The binder covers a patch of helices and loops on Immunity protein 53 of a polymorphic toxin system, where hydrophobic side chains lie among polar and charged ones.

Target sequence: MSIELKNSEGLEFYFSNIGWAFYLNIAIEYGWKEKGTLPPEGWEGQWNGAYDISEGQLVSEADAKNMASALEAYLVDPNKINVAKAMAKEFEKVCIPVDVDENDREFLTEYISFAKKSEFRIW

Starting minibinder, 76 residues: MEETIKALKEMSKEHGLILEVDLYEKNGKEKAALTFKDKNGNELEDTIVNIFPDPEIARATMLRMYGFALVEVRNQ

Computed backbone of the complex, before any changes:
């Protein structure tokens, strides 16, 4: 299963479901402040700001930039591997096994570039 | 799922959070309503997750909401 991120320029970026959840939690540790997603087009009723479902909900430009900045801080942290391992232990405590990817710099750099460009939707 | 909820309640208590969970069914779908409160009873985060068809996503969502609640109580 994967999460597809698609911006208004038609650019796409992909995470695994668990990778998306993992790096959202990393971003929280590095200063991402939850704003909540905006509802998908045509949504009726209340919207809870979810990031972990694929309904076409919108991550605003400001929110996307905040996520990107947090992940930049993670990438330059000399302690990043220990932070990732600690987060994986929290995931394991809640019954989600995660393998730490110690070689995630290129992947995250590409996401950061994507997220700094514009708002995007989660499909 | 009960193991995940138990772990989140214990993790929450360790950091001055109170997690309340209501497991229920609506339109034949199992749901969990989570509310994170500070020690004074103020709501910090609440959410509703669908447990199926993907319990792993539900668990990840619960952990993310815990992460946000933790940041909020740390900033008090």
């Amino acid at each position: 299963m994967s999460i597809e991120l698609k911006n208004s320029e038609g650019l796409e970026f992909y995470f695994s479901n668990i990778g998306w959840a993992f790096y959202l939690n990393i971003a929280i540790e590095y200063g991402w402040k939850e704003k909540g997603t905006l509802p998908p087009e045509g949504w009726e009723g209340q919207w809870n700001g979810a990031y972990d479902i694929s309904e076409g909900q919108l991550v605003s430009e400001a929110d996307a930039k905040n996520m990107a900045s947090a992940l930049e801080a993670y990438l330059v942290d000399p302690n990043k591997i220990n932070v990732a391992k600690a987060m994986a232990k929290e995931f394991e405590k809640v019954c989600i096994p995660v393998d730490v990817d110690e070689n995630d710099r290129e992947f995250l750099t590409e996401y950061i570039s994507f997220a700094k460009k514009s708002e995007f939707r989660i499909w | 799922m009960e193991e995940t909820i138990k772990a989140l309640k214990e993790m929450s208590k360790e950091h001055g959070l109170i997690l309340e969970v209501d497991l229920y069914e609506k339109n034949g779908k199992e749901k969990a309503a989570l509310t994170f409160k500070d020690k004074n009873g103020n709501e910090l985060e609440d959410t509703i997750v669908n447990i199926f068809p993907d319990p792993e996503i539900a668990r990840a969502t619960m952990l993310r909401m815990y992460g946000f609640a933790l940041v909020e109580v740390r900033n008090q």

The binder's first helix rests on target Lys93, Val94 and Cys95, while its second reaches across to target Ile28 and Asp52. All structures and changes in binding are computed, and none has been checked by experiment. Each candidate mutates the best binder so far, called the parent, and is compared with it.

## Candidate 1: Met11

Binder Met11, in the first helix, touches target Lys93. What happens on changing Met11 to Ser?

Prediction: The candidate ranks lower and has no reliable bound pose. Serine may be too short to replace methionine's packing.

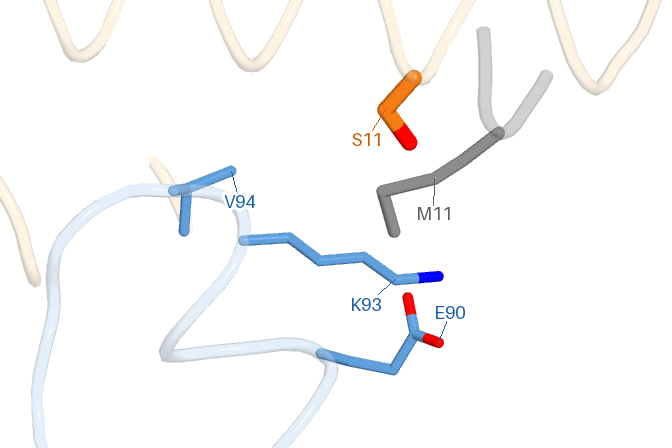
Met11 to Ser near target Glu90, Lys93 and Val94, with the old side chain gray, the new one orange and target residues blue. The close-ups each come from a single predicted structure, whose polar contacts are dashed; the text counts only contacts that most of the models share.

## Candidate 2: Arg64

In the second helix, Arg64 lies against target Leu24 and Ile28 and forms a salt bridge with Asp52. How does Arg64 to Lys fare?

Prediction: The calculation strongly disfavors it and cannot place the binder with confidence. Lysine keeps the charge, so arginine's reach and broad hydrogen-bonding tip probably matter.

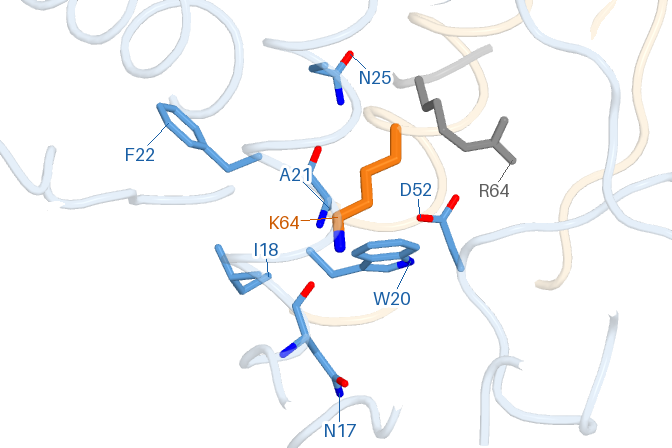
Arg64 to Lys, overlaid on the parent's pose, near target Ala21, Asn25 and Asp52.

## Candidate 3: Tyr66

Tyr66, also in the second helix, grazes target Glu90. What follows from Tyr66 to Arg?

Prediction: It is expected to hurt badly, and no dependable pose emerges. So faint a contact does not explain this; the ring may support the binder's own fold.

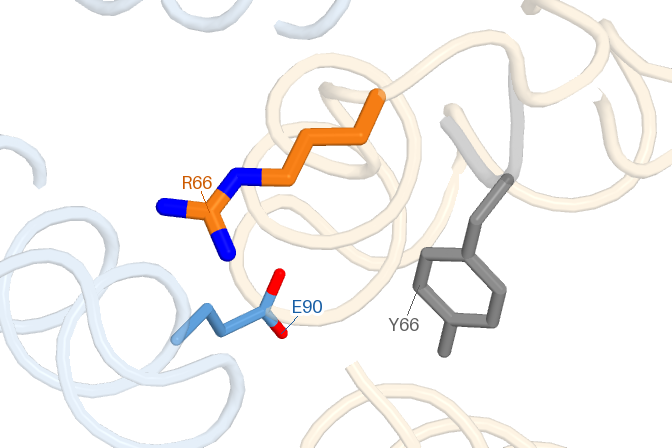
Tyr66 to Arg, overlaid on the parent's pose, beside target Glu90.

## Candidate 4: Third strand and second helix

In the third strand, Glu45 has no steady target contact and Ile48 brushes target Asn48. In the second helix, Leu63 meets target Glu90, Phe91 and Val94, while Phe68 meets target Ile28, Trp32 and Glu34. What comes of Glu45 to Asp, Ile48 to Met, Leu63 to Val and Phe68 to Val?

Prediction: The set ranks far lower, with an uncertain pose. The smaller valines may weaken packing and the helix, but no mutation can be blamed individually.

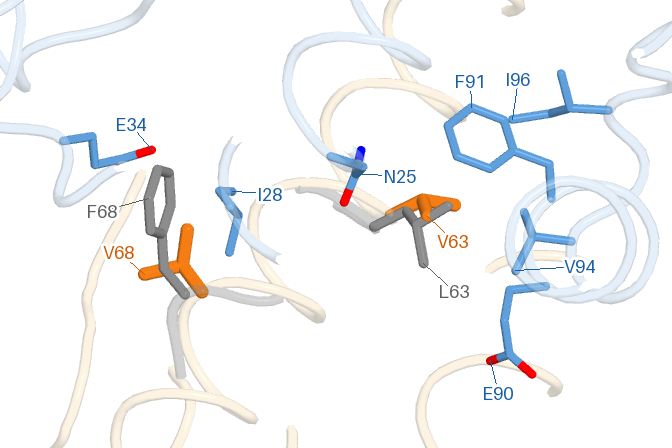
Leu63 to Val and Phe68 to Val near target Ile28, Glu34, Phe91 and Val94.

## Candidate 5: Gly67

Gly67, in the second helix, scarcely reaches target Ile28. What does Gly67 to Arg do?

Prediction: It is predicted to stabilize the complex greatly and is carried forward. Arg67 lies against target Ile28, Glu29 and Met87 and forms salt bridges with Glu29 and Glu90. Binder Arg74 also gains a bridge to target Glu29. Arginine likely fills empty space while bringing positive charge to acidic neighbors.

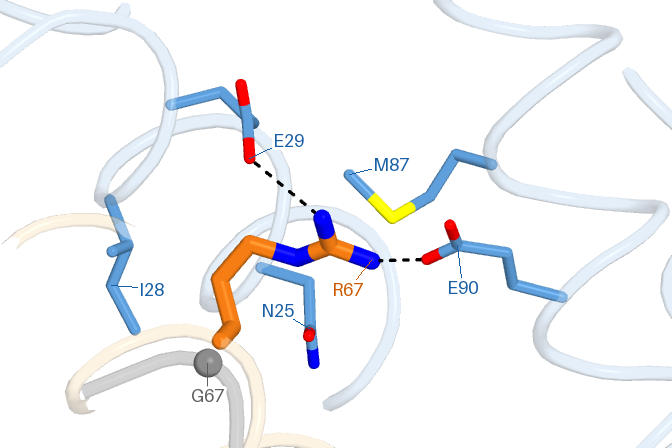
Gly67 to Arg among target Ile28, Glu29, Met87 and Glu90.

## Candidate 6: Leu63

In the new parent, Leu63 sits against target Phe91 and Val94. How does Leu63 to Phe compare?

Prediction: It ranks far lower. The ring adds contacts with target Asn25, Met87 and Glu90, but binder Arg67 loses its Ile28 contact and Glu90 bridge, and binder Met11 leaves Glu90. The extra bulk seems to displace useful neighbors.

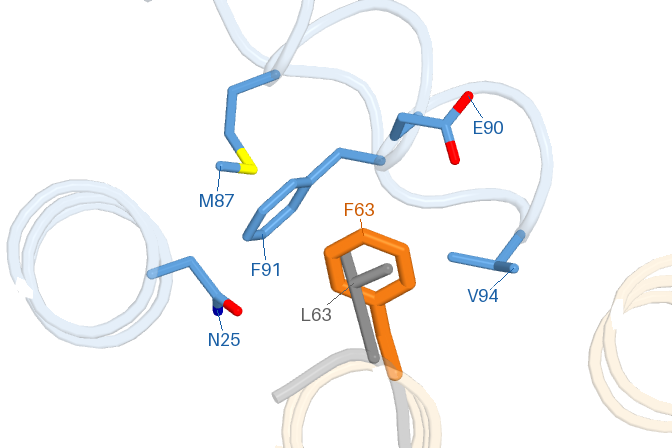
Leu63 to Phe near target Met87, Glu90, Phe91 and Val94.

## Candidate 7: Asn50

Asn50, in the third strand, makes no lasting target contact. Does Asn50 to Gln matter?

Prediction: The mutation is strongly disfavored. Gln50 also stays off the target, while binder Leu63 gains contact with target Glu90, and binder Arg67 with target Asn25. These contacts do not explain the drop.

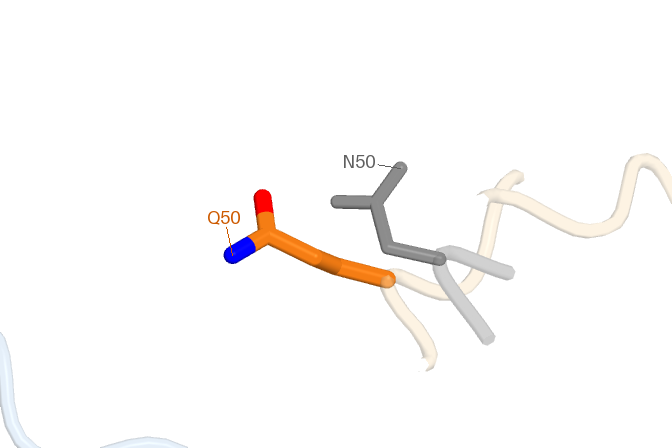
Asn50 to Gln, with no target residue close enough to draw.

## Candidate 8: Both helices and third strand

Binder Ala7 touches target Lys93, and Ile48 skims target Asn48. Arg64 contacts target Leu24, Ile28 and Tyr51 and bridges to Glu34 and Asp52, while Arg74 pairs with target Glu29. What about Ala7 to Val, Ile48 to Leu, Arg64 to Tyr and Arg74 to Tyr?

Prediction: Together they are predicted to be very harmful, leaving no trustworthy pose. Lost salt bridges are a plausible cause, though none is tested alone here.

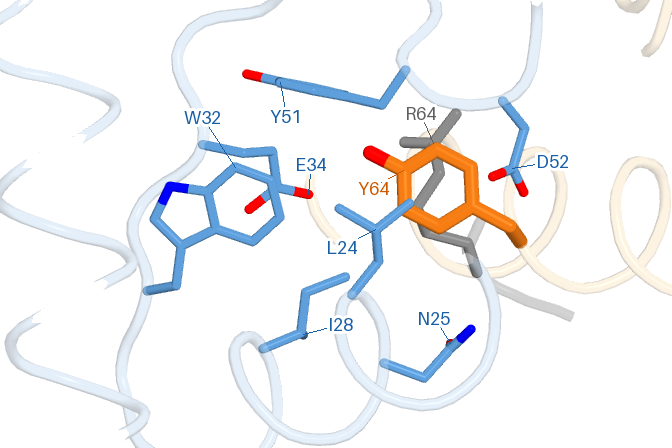
Arg64 to Tyr near target Leu24, Ile28, Glu34 and Asp52.

## Candidate 9: Phe52

Binder Phe52, in the third strand, has no steady partner on the target. What is the effect of Phe52 to Tyr?

Prediction: The candidate ranks far higher and becomes the parent. Tyr52 has no steady partner either, so contacts leave the gain unexplained. The added hydroxyl might act within the binder.

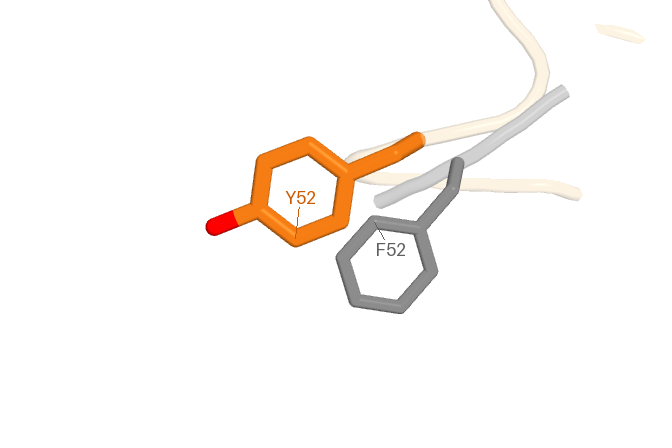
Phe52 to Tyr, with no target residue within drawing range.

## Candidate 10: Leu63 again

Binder Leu63 still rests on target Phe91 and Val94. With Tyr52 in the parent, how does Leu63 to Phe fare?

Prediction: Again it is expected to hurt greatly. The ring makes the same contacts as before, while binder Arg67 loses its hydrogen bond to target Asn25 and its packing against Ile28 and Glu29. This reinforces the case for crowding.

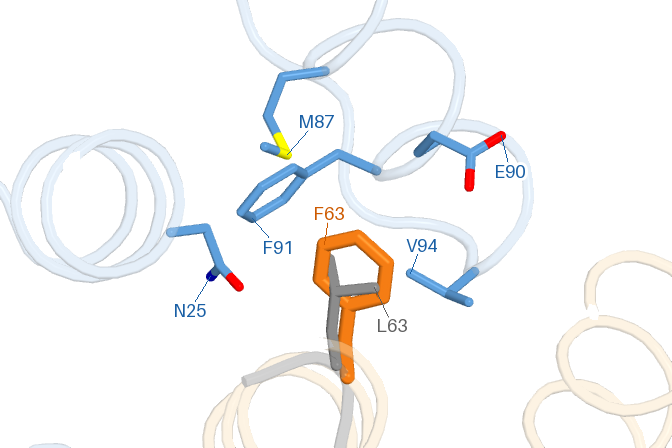
Leu63 to Phe near target Asn25, Met87, Phe91 and Val94.

## Candidate 11: Lys31

Lys31, in the second strand, lacks regular target contact. Where does Lys31 to Tyr rank?

Prediction: It ranks below the parent. Tyr31 does not engage the target either, so the interface offers no explanation.

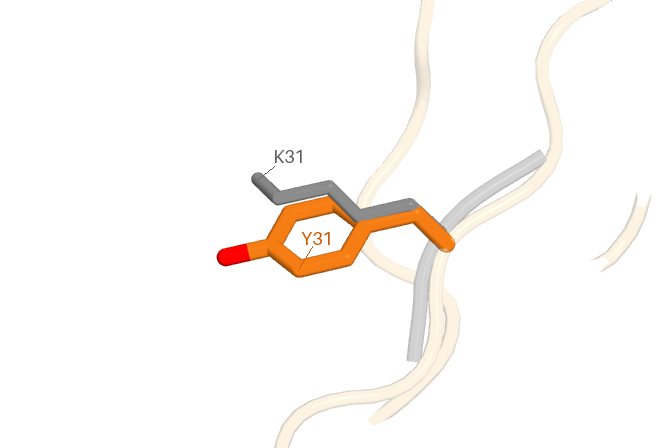
Lys31 to Tyr, with no target residue near enough to show.

## Candidate 12: Second strand and second helix

Binder Lys31 and Lys37 have no steady target contacts. Ala60 grazes target Ala21, Asp52 and Ile96, and Phe68 touches target Glu34. What results from Lys31 to Tyr, Lys37 to Glu, Ala60 to Asn and Phe68 to Lys?

Prediction: The calculation favors the set, and all four are kept. Asn60 settles against target Ala21 and Asp52. Lys68 contacts target Ile28 and forms a salt bridge with Glu34, although binder Arg67 loses packing against Glu29. The new charge pair may contribute, but it is not isolated, and Tyr31, disfavored alone, may simply ride along.

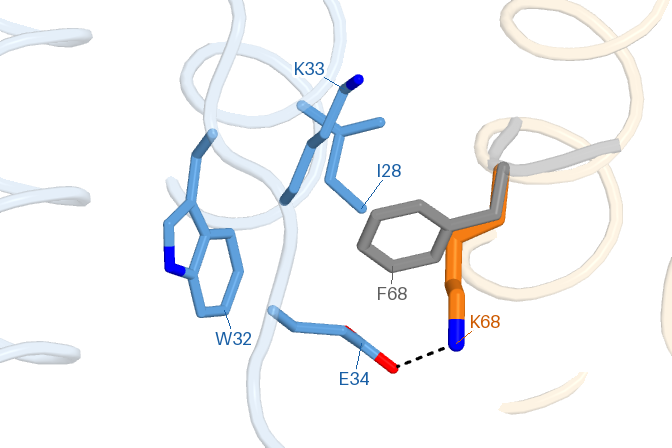
Phe68 to Lys near target Ile28, Trp32 and Glu34.

## Candidate 13: First helix and Val71

Binder Thr4 touches target Val94 and hydrogen-bonds to its backbone, while Lys9 has no steady partner. Met11 covers target Glu90, Lys93 and Val94, and Val71 meets target Ile28. How do Thr4 to Ile, Lys9 to Arg, Met11 to Phe and Val71 to Asn perform?

Prediction: They are predicted to destabilize the complex severely, and the pose is unresolved. Isoleucine cannot supply threonine's hydroxyl, one of several possible causes.

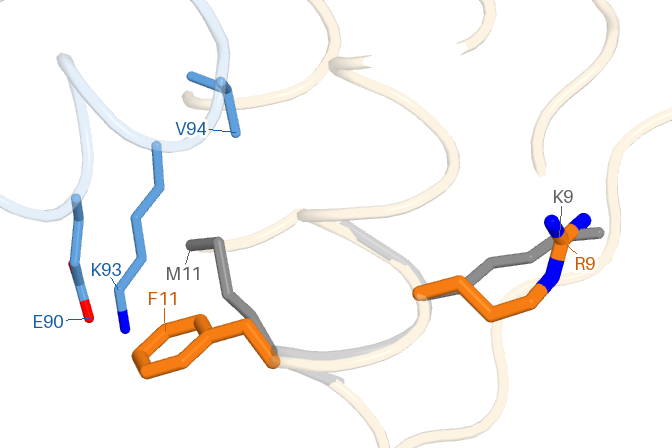
Met11 to Phe and Lys9 to Arg, overlaid on the parent's pose, with target Glu90, Lys93 and Val94.

## Candidate 14: Second helix and Glu30

Binder Glu30 has no lasting target contact, Thr61 hydrogen-bonds to target Asp52, and Leu63 touches target Phe91 and Val94. Arg67 engages target Asn25, Ile28, Glu29, Met87 and Glu90. What happens with Glu30 to Ile, Thr61 to Ser, Leu63 to Met and Arg67 to Phe?

Prediction: This combination ranks far lower. Ile30 stays off the target, Ser61 keeps the hydrogen bond, Met63 adds target Glu90, and binder Arg59 leaves target Cys95. Phe67 touches target Asn25, Met87 and Glu90 without arginine's salt bridges or hydrogen bond, a likely but unisolated cost.

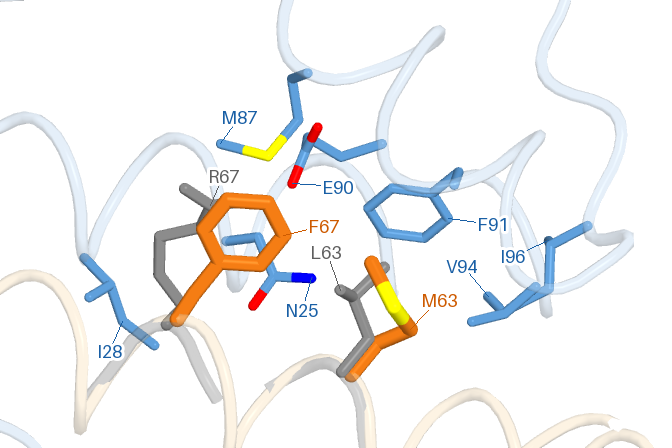
Arg67 to Phe and Leu63 to Met near target Asn25, Met87, Glu90 and Phe91.

## Candidate 15: Thr35

Thr35, in the second strand, makes no consistent target contact. What does Thr35 to Ile change?

Prediction: It is predicted to be harmless, ranking about level with the parent, which is retained. Ile35 likewise stays out of the interface.

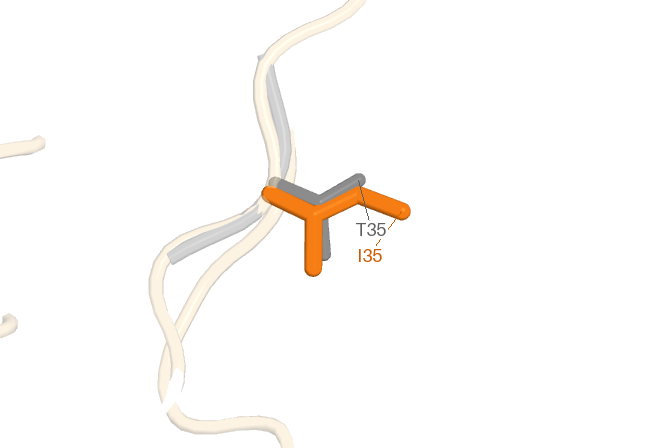
Thr35 to Ile, with no target residue close enough to appear.

## Candidate 16: Both helices

Binder Thr4, Met11 and Leu63 gather around target Val94, while Arg67 bridges target Glu29 and Glu90. What follows from Thr4 to Val, Met11 to Ile, Leu63 to Phe and Arg67 to Asp?

Prediction: The set is heavily disfavored, with no convincing pose. Aspartate may repel the glutamates, though the missing threonine hydroxyl and bulky Phe63 could also contribute.

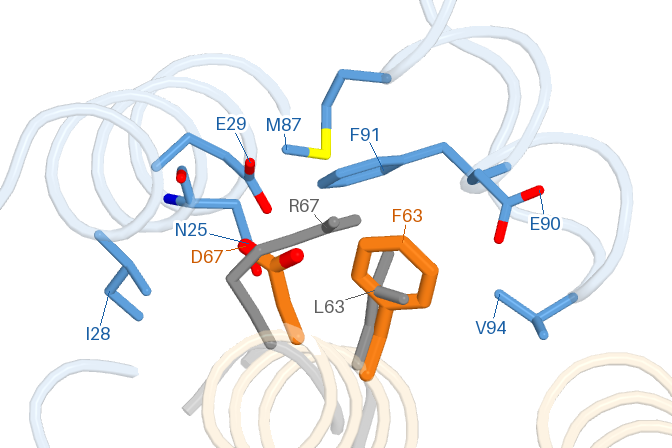
Arg67 to Asp and Leu63 to Phe near target Glu29, Glu90, Phe91 and Val94.

## What this target wants

Candidate 12 is the overall best and ranks far above the start. It carries Lys31 to Tyr, Lys37 to Glu, Phe52 to Tyr, Ala60 to Asn, Gly67 to Arg and Phe68 to Lys.

Final sequence: MEETIKALKEMSKEHGLILEVDLYEKNGKEYAALTFEDKNGNELEDTIVNIYPDPEIARNTMLRMYRKALVEVRNQ

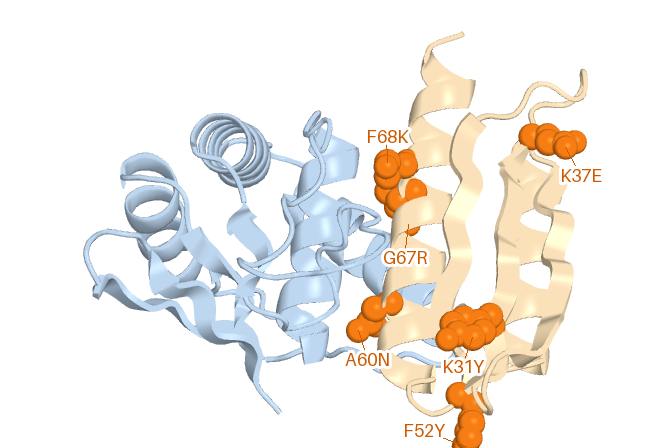
The final complex, with the target pale blue, the binder pale orange and side chains that differ from the start as orange spheres.

The predictions favor a second helix whose long, positive side chains cross target Ile28 to reach the surrounding acids. The clearest cases are binder Arg64, paired with target Glu34 and Asp52, and Arg67, paired with target Glu29 and Glu90. Binder Lys68 and Arg74 add salt bridges, though neither is tested alone.

They also favor hydrophobic cover for target Val94 from binder Leu8, Met11 and Leu63. Hydroxyls at binder Thr4 and Thr61 supply modelled hydrogen bonds to the target's Val94 backbone and Asp52. Outside the main contacts, binder Asn50, Tyr52 and Tyr66 are preferred for unclear reasons.

The calculations argue against phenylalanine at binder position 63, serine at 11, lysine at 64 and, on combined mutations, an aromatic or acidic residue at 67. Extra contacts are not expected to help when they come at the expense of Arg67.